# Antibody contacts along the strands of a bacterial CopC protein

An arginine stood out from the strands of the target, a bacterial CopC domain-containing protein, offering both a charged tip and a long stem to pack against. A series of antibody Fv mutants was ranked against this surface, each built on the best design so far, called the current lead. All structures and effects on binding were computed, and none has been tested by experiment.

Target sequence: MFNKTSIAAVTLIAATLGAGVAYAHPEFQSAEPAAGKSSAPPKQIRILFNESVIPQFSGIELKDQDGKAIATGKATTDPTNKKLMIVPLKDQLTPGDYRVEWHAVSDDTHKVKGSYTFGVAR

Starting antibody: VH: QVQLQQSGPRLVRPSQTLSLTCAISGDSVSSSGIYWSWIRQSPSRGLEWLGRTDYDGDGWNEYAVSVKSRITVNPDTSRNQFTLQLNSVTPEDTALYYCARAILKKIVYYFDYWGQGTLVTVSS VL: QSALTQPASVSGSPGQSITISCTGTSSDVGQYRRVTWYQQHPDKAPKVLLYYNKKRPSGVSSRFSGSKSGNTASLTISGLQAEDQADYHCSSEGVDIPYVFGGGTKLTVL

Backbone model:
Amino acid sequence: MFNKTSIAAVTLIAATLGAGVAYAHPEFQSAEPAAGKSSAPPKQIRILFNESVIPQFSGIELKDQDGKAIATGKATTDPTNKKLMIVPLKDQLTPGDYRVEWHAVSDDTHKVKGSYTFGVAR
Amino acid sequence: QVQLQQSGPRLVRPSQTLSLTCAISGDSVSSSGIYWSWIRQSPSRGLEWLGRTDYDGDGWNEYAVSVKSRITVNPDTSRNQFTLQLNSVTPEDTALYYCARAILKKIVYYFDYWGQGTLVTVSS
Amino acid sequence: QSALTQPASVSGSPGQSITISCTGTSSDVGQYRRVTWYQQHPDKAPKVLLYYNKKRPSGVSSRFSGSKSGNTASLTISGLQAEDQADYHCSSEGVDIPYVFGGGTKLTVL
């Protein structure tokens, strides 16, 4: 049972409410793989925010060092922690640099985006 | 060919709002893949990134932690410009303020065009 | 206070090569961080010299080269010329903010 249709309506309202109390935005806290560090090839991208996010309207775009988009799975949140967004990877990443461009919509309809990079070691 | 022209007051009193404008020619504030930033420079802190907006302008801004409670950066597509508003200034906000365009090359953003700079003094 | 440390000043004579360092912690420079270098002449805005540690934008002289080893990125200026007298800034993406600058290095051409 998913409330994706009601969240879509909230997103339309959020487009009109983007001028509300905009100063309490979801904030990036940490990621796995960690921002600015290298790791073994990950199976998923995990991003922790300071508040709960709506996975249906949140997500990432993953790009390799040449700017090529890398396919990912659907964003979800951890069942026990709605502040933790999880995006599975379909294929193992090759060694190199990657950029995550993320966007997040909180339960109170605030929207924020940002980006970071990480490396994949041999 | 891209040019960024800054305007705004050079003297601001403590507790007031610092407001600066950056007019863009040779590009559009709504260009996709482009971030529009404010950066300041002082002898004690060097260059300090303050915040940015992008082509969406739709609440997807990002601000430095040190100023995010006081700062707003807004695009204005009708005038092809973007603004800085920094509330509740103190003498520590005295700096040379720049606007700049960030472009993505090889997975890295860097500032390829800068405004001419505006020296803002915050004092009584 | 800056997460990226540069020497405050360096000097050299015309024709020499000089190197300016930019050192971070292992979390900033020593892993897959990409360093950008800017040149700033007096009373002028910064101008990008190198990005991605060593890539030159169009129009930047090949006298400017970059490298990175461990926690330290380096800008090397070969064949030093009087017009190279300027401030030089490194920058990288920070952990919590998209742009972190080093404290800057004043280059004096003797």
């Amino acid at each position: 049972m998913f409330n994706k249709t009601s969240i879509a309506a909230v997103t339309l309202i959020a487009a009109t409410l983007g001028a509300g109390v905009a100063y309490a935005h979801p904030e990036f806290q940490s990621a796995e793989p960690a921002a600015g560090k290298s790791s073994a090839p990950p199976k998923q991208i995990r991003i922790l925010f300071n508040e709960s996010v709506i996975p249906q309207f949140s997500g990432i775009e993953l790009k390799d060092q040449d700017g090529k988009a890398i396919a990912t799975g659907k964003a979800t949140t951890d069942p026990t922690n709605k502040k933790l967004m999880i995006v599975p990877l379909k294929d193992q990443l090759t060694p190199g640099d990657y950029r995550v461009e993320w966007h997040a919509v909180s339960d109170d309809t605030h929207k924020v985006k940002g980006s970071y990079t990480f490396g994949v070691a041999r | 060919q891209v040019q960024l022209q800054q305007s705004g007051p050079r003297l601001v009193r403590p507790s007031q709002t610092l407001s600066l404008t950056c007019a863009i020619s040779g590009d559009s504030v709504s260009s996709s893949g482009i971030y529009w930033s404010w950066i300041r420079q002082s002898p004690s802190r060097g260059l300090e990134w303050l915040g940015r907006t992008d082509y969406d302008g739709d609440g997807w801004n990002e601000y430095a932690v040190s100023v995010k409670s006081r700062i707003t950066v807004n695009p204005d597509t009708s005038r092809n410009q973007f603004t800085l508003q920094l509330n509740s200034v103190t003498p520590e906000d005295t700096a040379l303020y720049y606007c700049a365009r960030a472009i993505l090359k090889k997975i890295v953003y860097y500032f390829d065009y800068w405004g001419q700079g505006t020296l803002v003094t915050v004092s009584s | 206070q800056s997460a990226l440390t540069q020497p405050a000043s360096v000097s050299g004579s015309p024709g020499q090569s000089i190197t300016i360092s930019c050192t971070g912690t292992s979390s900033d420079v020593g892993q897959y961080r990409r360093v950008t270098w800017y040149q700033q002449h007096p009373d002028k805005a910064p101008k990008v010299l190198l990005y991605y540690n060593k890539k030159r934008p169009s129009g930047v002289s090949s006298r400017f080269s970059g490298s990175k080893s461990g926690n330290t990125a380096s800008l090397t200026i070969s064949g030093l010329q009087a017009e190279d007298q300027a401030d030089y800034h490194c920058s990288s993406e920070g952990v919590d903010i998209p742009y972190v600058f080093g404290g800057g290095t004043k280059l004096t051409v003797l």

Numbering runs sequentially along each chain rather than following an antibody scheme. Antibody residues are marked heavy-chain or light-chain, and unmarked residues, including that arginine, Arg99, belong to the target.

## The light chain at Asp97 and Arg99

Light-chain R34F replaced a CDR-L1 arginine that lay against Asp97 and Thr117, forming a salt bridge with the first and a hydrogen bond with the second. Predicted affinity improved over the starting design, and this mutant became the current lead. The phenylalanine kept the packing without either polar bond, while the pose shifted and light-chain Val95 met Phe28. Nonpolar coverage may have suited this spot better than charge pairing.

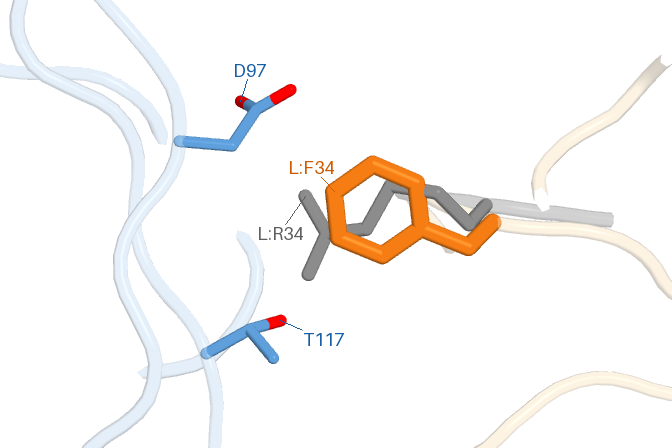
Light-chain R34F is shown beside Asp97 and Thr117, with the old side chain gray, the new one orange and target residues blue. Each close-up shows one of several predicted models, with close polar atoms joined by dashes; a bond that most other predictions lack is treated as absent in the text.

Light-chain E93K reversed the charge of a CDR-L3 glutamate that formed a salt bridge with Arg99. Computed affinity was severely compromised, so the glutamate stayed. No reliable pose emerged, leaving the new contacts unknown, but swapping an attraction for two neighboring positive charges was a likely cause.

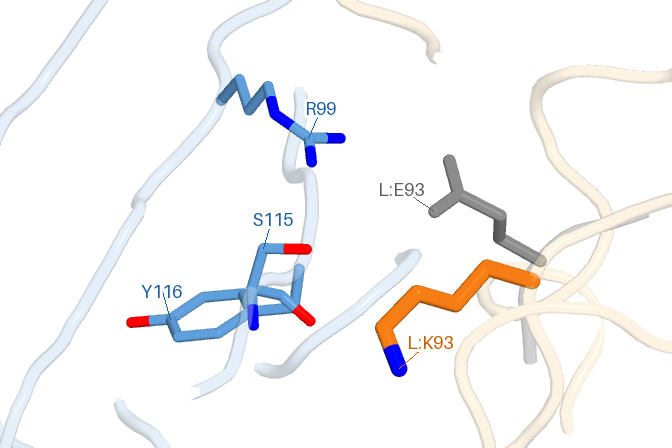
Light-chain E93K is shown with target Arg99, Ser115 and Tyr116.

## The tip of CDR-H3

Heavy-chain I107M changed an isoleucine that nestled against Gln65, Asp97, Tyr98 and Arg99, with a backbone hydrogen bond to Arg99. Weighed against the current lead, its modelled binding was judged worse, and it was dropped. Methionine kept those contacts and reached Thr117, but the pose moved and the CDR-L1 contacts rearranged. A flexible, unbranched side chain may have fitted less snugly despite touching more.

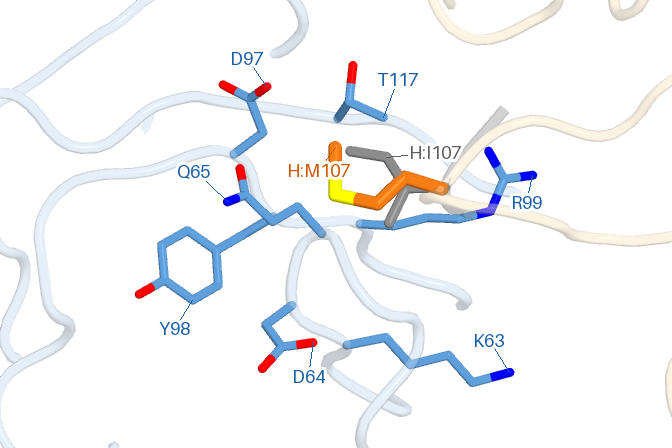
Heavy-chain I107M is shown among target Gln65, Asp97, Tyr98, Arg99 and Thr117.

Heavy-chain I107Q put a polar amide where the same isoleucine lay between Gln65 and Arg99. With this change, the complex was expected to be far less stable, and the current lead stood. The antibody could not be placed with confidence, so any explanation is tentative, but the position may have needed a nonpolar surface.

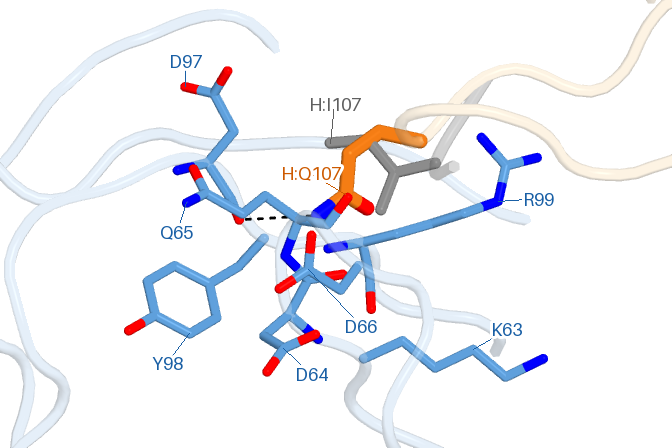
Heavy-chain I107Q is shown near target Asp64, Gln65, Asp97 and Arg99.

Heavy-chain I107H set an imidazole ring in the isoleucine's place against Gln65 and the Asp97 to Arg99 stretch. The predicted binding outlook was strongly negative, and isoleucine was retained. Again there was no trustworthy pose to inspect. A flat, polar ring plausibly made a poor substitute for a branched hydrocarbon.

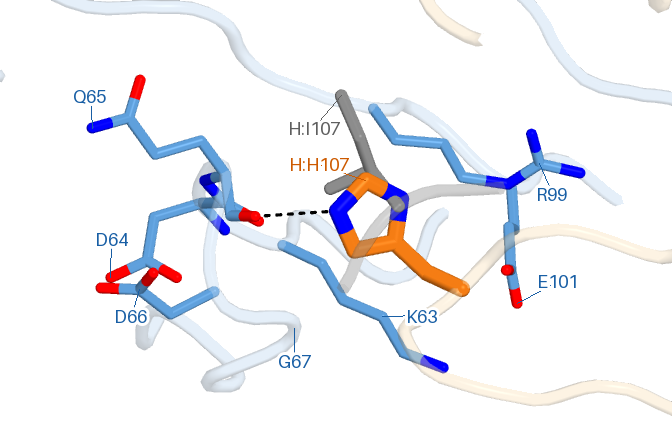
Heavy-chain I107H is shown near target Lys63, Gln65, Asp66, Arg99 and Glu101.

## The light-chain loops

Light-chain R33L and D96N came together. The arginine had touched Gly36, hydrogen-bonded to Ser38 and paired with Asp97, whereas the aspartate had no persistent partner. Next to the current lead, this mutant was predicted to bind better, and both changes were carried forward.

The leucine made no lasting contact. The asparagine settled against Phe28 and Trp102 and hydrogen-bonded to Trp102 and the Ser115 backbone, while heavy-chain Glu62 reached Lys113. A neutral residue may have been easier to seat beside the aromatic rings, but neither change was made alone, so the credit could not be assigned.

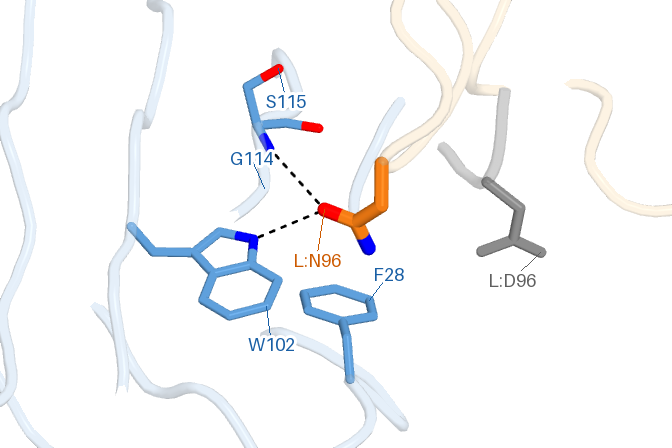
Light-chain D96N is shown with target Phe28, Trp102, Gly114 and Ser115, the old binder overlaid on the new pose.

Light-chain F34Y added a hydroxyl to the ring covering Asp97 and Thr117. Predicted affinity declined from the current lead, which kept its phenylalanine. Tyrosine preserved the packing and added a hydrogen bond to Asp97. Both arginine and tyrosine had thus bonded to Asp97 yet ranked below phenylalanine, suggesting that such bonds did not repay the cost of stripping water from polar groups.

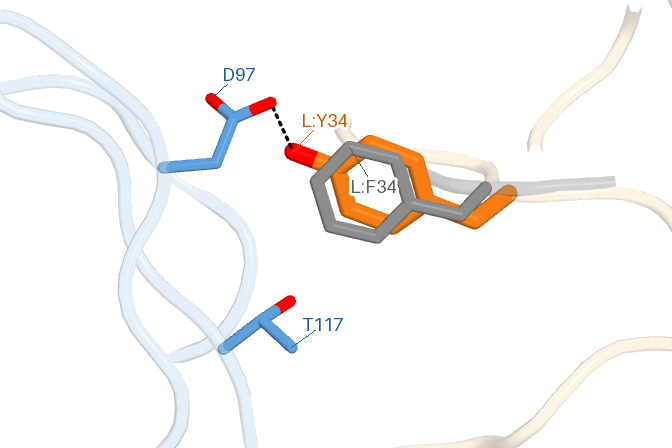
Light-chain F34Y is shown beside target Asp97 and Thr117.

## CDR-H2 and the lysine-bearing strand

Heavy-chain G59W placed a tryptophan where a glycine had made no sustained contact. Computed affinity improved, and the mutant became the current lead. The new residue bonded to Lys111 through its backbone. Heavy-chain Asp58 also formed a salt bridge with Lys111, and heavy-chain Tyr35 came to rest on Lys113 as heavy-chain Glu62 left it. Since the indole ring showed no packing on the target, the benefit may have come from reshaping the loop.

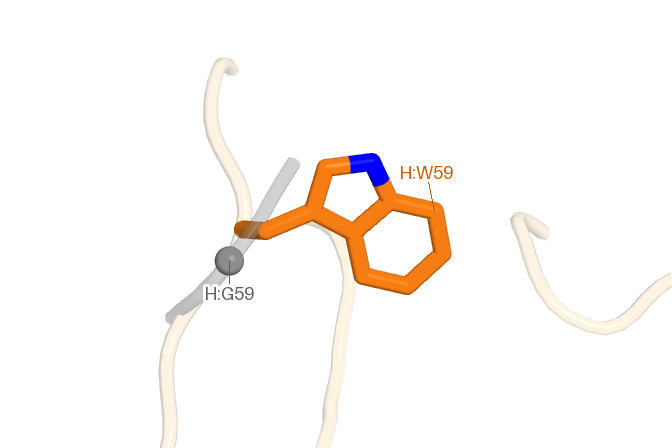
Heavy-chain G59W is shown with no target residue near enough to be drawn.

## Around Phe28 and the flanks of the site

Light-chain N96Y replaced the asparagine that touched Phe28 and bonded to Trp102 and Ser115. Compared with the current lead, its modelled binding was judged about equivalent, and asparagine stayed. Tyrosine kept only the Phe28 contact, while heavy-chain Asp56 gained a salt bridge with Lys113. Either the lost hydrogen bonds were worth little or the new arrangement offset them.

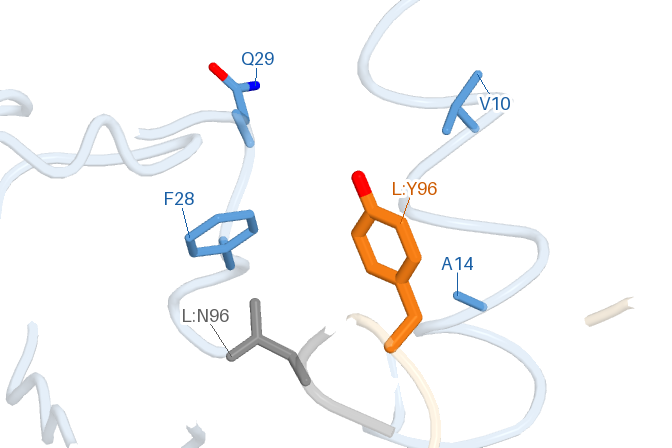
Light-chain N96Y is shown with target Val10, Ala14, Phe28 and Gln29, the old binder overlaid on the new pose.

Heavy-chain Y35S was paired with light-chain Y32F. The heavy-chain tyrosine had leaned on and hydrogen-bonded to Lys113, and the light-chain one had covered Gly36, Asp97, Phe118 and Gly119, bonding to Asp97. With both changes, the complex was expected to be less stable, so neither was kept.

The serine lost hold of the target, the phenylalanine only grazed Gly36, and light-chain Asn96 left Phe28 and Trp102. Contacts gained elsewhere apparently did not compensate, though either change could have been responsible.

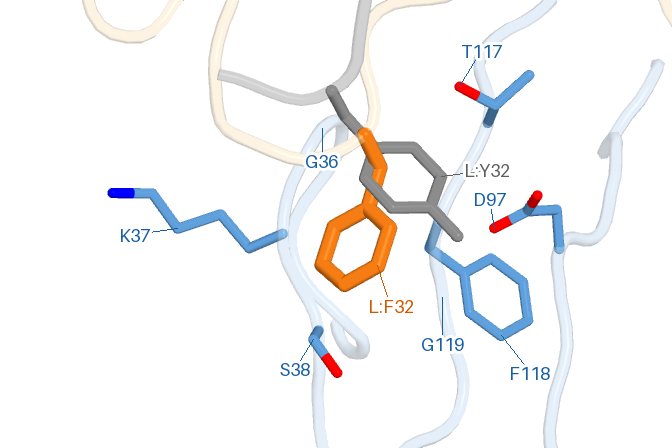
Light-chain Y32F is shown with target Gly36, Asp97, Phe118 and Gly119.

Light-chain V95S exchanged a valine resting on Ala35 for a small polar residue. The predicted binding outlook was negative, and valine remained. Serine merely brushed Phe28 and Ala35, and across the interface heavy-chain Tyr35 and heavy-chain Trp59 lost their lysine contacts. The valine's modest nonpolar contact may have helped seat the whole antibody.

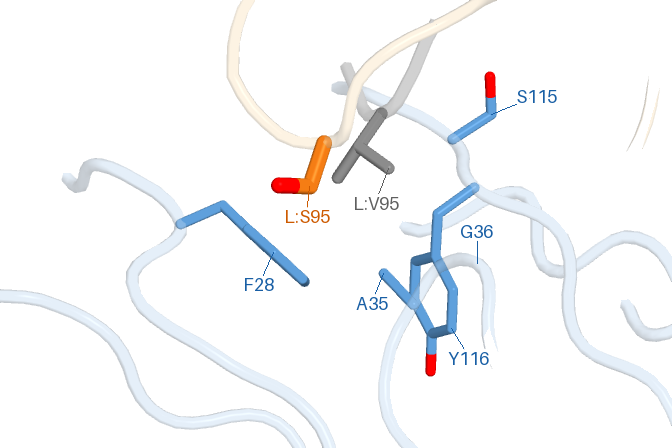
Light-chain V95S is shown near target Phe28, Ala35 and Gly36.

## The heavy chain from Arg99 to Lys113

Heavy-chain V108Y enlarged a CDR-H3 valine that only skimmed Arg99. Next to the current lead, the mutant was predicted to bind worse and was set aside. Tyrosine engaged Arg99 no more closely, and the pose shifted. Heavy-chain Ile107 gained contact with Asp64 and Tyr98, but heavy-chain Tyr35 and heavy-chain Trp59 let go of their lysines. The extra bulk seemed to displace the antibody without finding a partner.

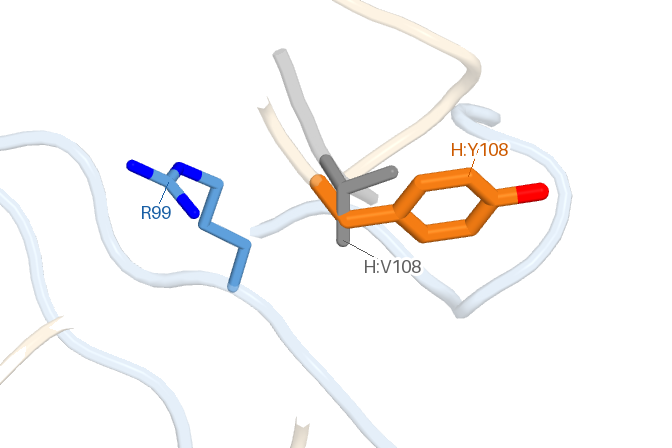
Heavy-chain V108Y is shown beside target Arg99.

Heavy-chain D54Y replaced a CDR-H2 aspartate that formed a salt bridge with Lys113. Predicted affinity declined from the current lead, so the aspartate stayed. Tyrosine lay against Lys113 in an altered pose that lacked the lysine contacts of heavy-chain Tyr35 and heavy-chain Trp59. Although heavy-chain Asp56 took up a salt bridge with Lys113, a compact acid probably suited the changed position better than a ring.

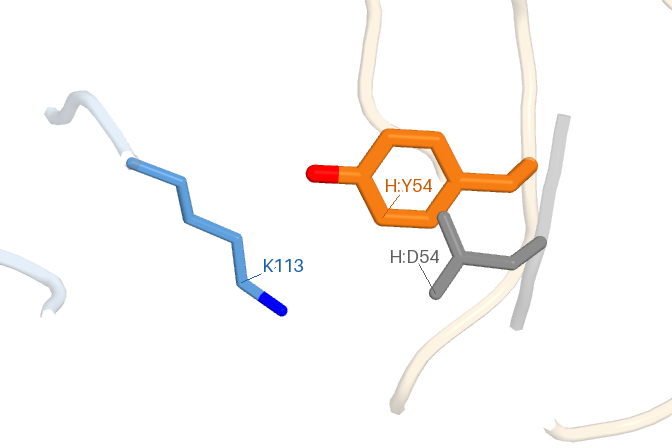
Heavy-chain D54Y is shown beside target Lys113.

## CDR-H3 and CDR-L3 across the strands

Heavy-chain I107Q was now made in a background where the isoleucine touched Gln65, Asp97 and Arg99. Computed affinity was severely compromised, and the change was rejected. Glutamine kept the backbone bond to Arg99 and added hydrogen bonds to the backbones of Asp64 and Asp97, but contacts elsewhere with Lys63, Trp102 and Lys113 were lost. The polar bonds apparently could not replace the isoleucine's nonpolar fit.

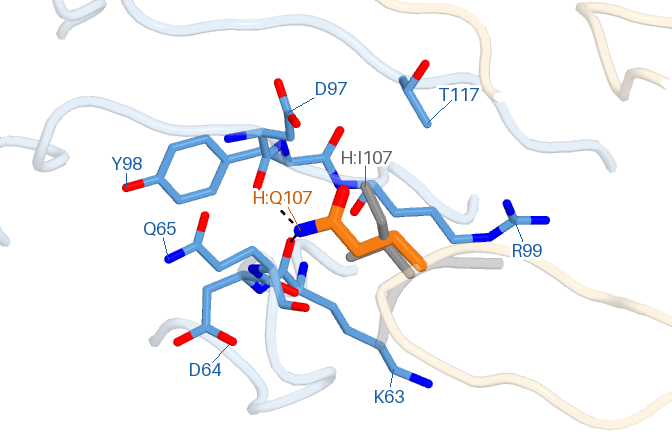
Heavy-chain I107Q is shown among target Asp64, Gln65, Asp97, Arg99 and Thr117.

Heavy-chain I107Y with light-chain N96H replaced both that isoleucine and the asparagine at Phe28, Trp102 and Ser115. Against the current lead, modelled binding was judged far worse, and both were discarded. In a shifted pose, the tyrosine touched Asp64, Gln65, Asp97 and Arg99 and bonded to the Asp97 backbone, while the histidine scarcely reached Gln29. A penalty for losing isoleucine would fit the earlier mutants, but this pair could not separate the effects.

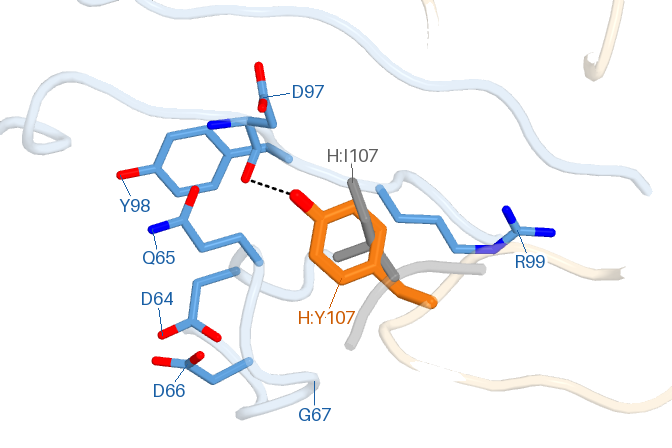
Heavy-chain I107Y is shown among target Asp64, Gln65, Asp97 and Arg99.

Light-chain N96F put a nonpolar ring in place of the asparagine that lay on Phe28 and bonded to Trp102 and Ser115. With this change, the complex was expected to be about as stable as before, and the current lead stood. The pose moved, and phenylalanine touched only Phe28. As with tyrosine, aromatic packing and a new salt bridge from heavy-chain Asp56 to Lys113 may have balanced the losses.

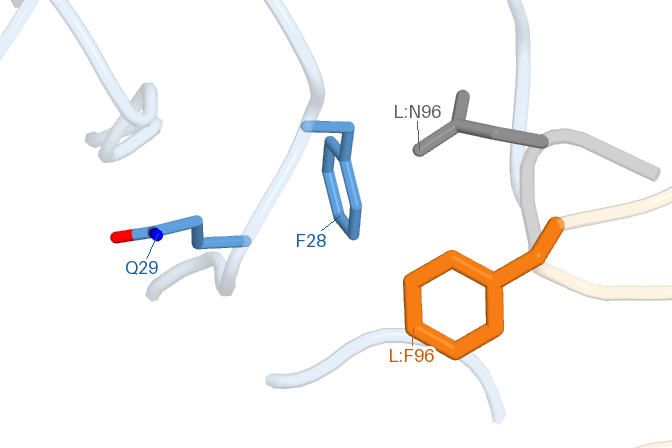
Light-chain N96F is shown with target Phe28 and Gln29, the old binder overlaid on the new pose.

Heavy-chain L104T shortened a leucine lying across Lys63 and Arg99. The predicted binding outlook was negative, and leucine was kept. Threonine held no stable contact, and heavy-chain Tyr35 parted from Lys113. Leucine's reach probably let it cover the hydrocarbon stems of the two basic residues.

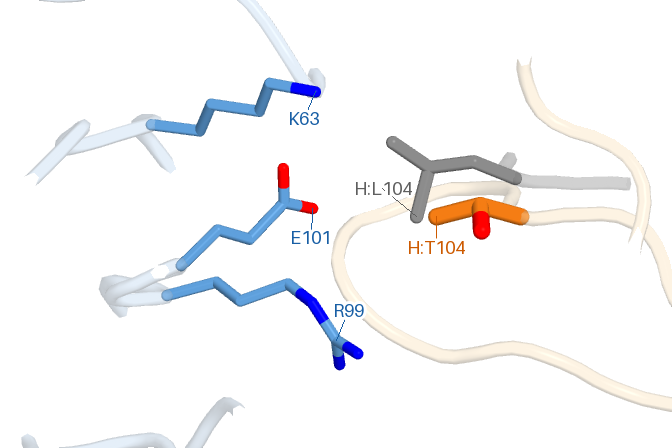
Heavy-chain L104T is shown with target Lys63, Arg99 and Glu101.

## The whole interface

The best design carried light-chain R33L, R34F and D96N with heavy-chain G59W. It was predicted to bind far better than the start, with a confidently modelled interface.

Final antibody: VH: QVQLQQSGPRLVRPSQTLSLTCAISGDSVSSSGIYWSWIRQSPSRGLEWLGRTDYDGDWWNEYAVSVKSRITVNPDTSRNQFTLQLNSVTPEDTALYYCARAILKKIVYYFDYWGQGTLVTVSS VL: QSALTQPASVSGSPGQSITISCTGTSSDVGQYLFVTWYQQHPDKAPKVLLYYNKKRPSGVSSRFSGSKSGNTASLTISGLQAEDQADYHCSSEGVNIPYVFGGGTKLTVL

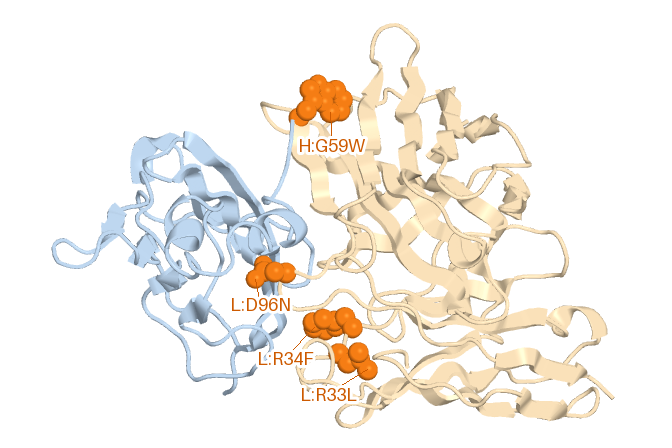
The final complex is shown with the target pale blue, the binder pale orange and the side chains that differ from the start as orange spheres.

The predictions favored surrounding Arg99 with an acid at light-chain 93 and branched nonpolar side chains, isoleucine at heavy-chain 107 and leucine at heavy-chain 104. Nearby they preferred phenylalanine at light-chain 34 and valine at light-chain 95, while light-chain 96 accepted asparagine, tyrosine or phenylalanine about equally. Along Lys111 and Lys113, they favored aspartate at heavy-chain 54 and tryptophan over glycine at heavy-chain 59. The tyrosines at heavy-chain 35 and light-chain 32, tested only together, were better kept.

The predictions argued most strongly against a positive charge at light-chain 93 and polar replacements at heavy-chain 107, and also against a bulky ring at heavy-chain 108. Around Asp97, they repeatedly favored a well-fitting nonpolar side chain over one that added a hydrogen bond.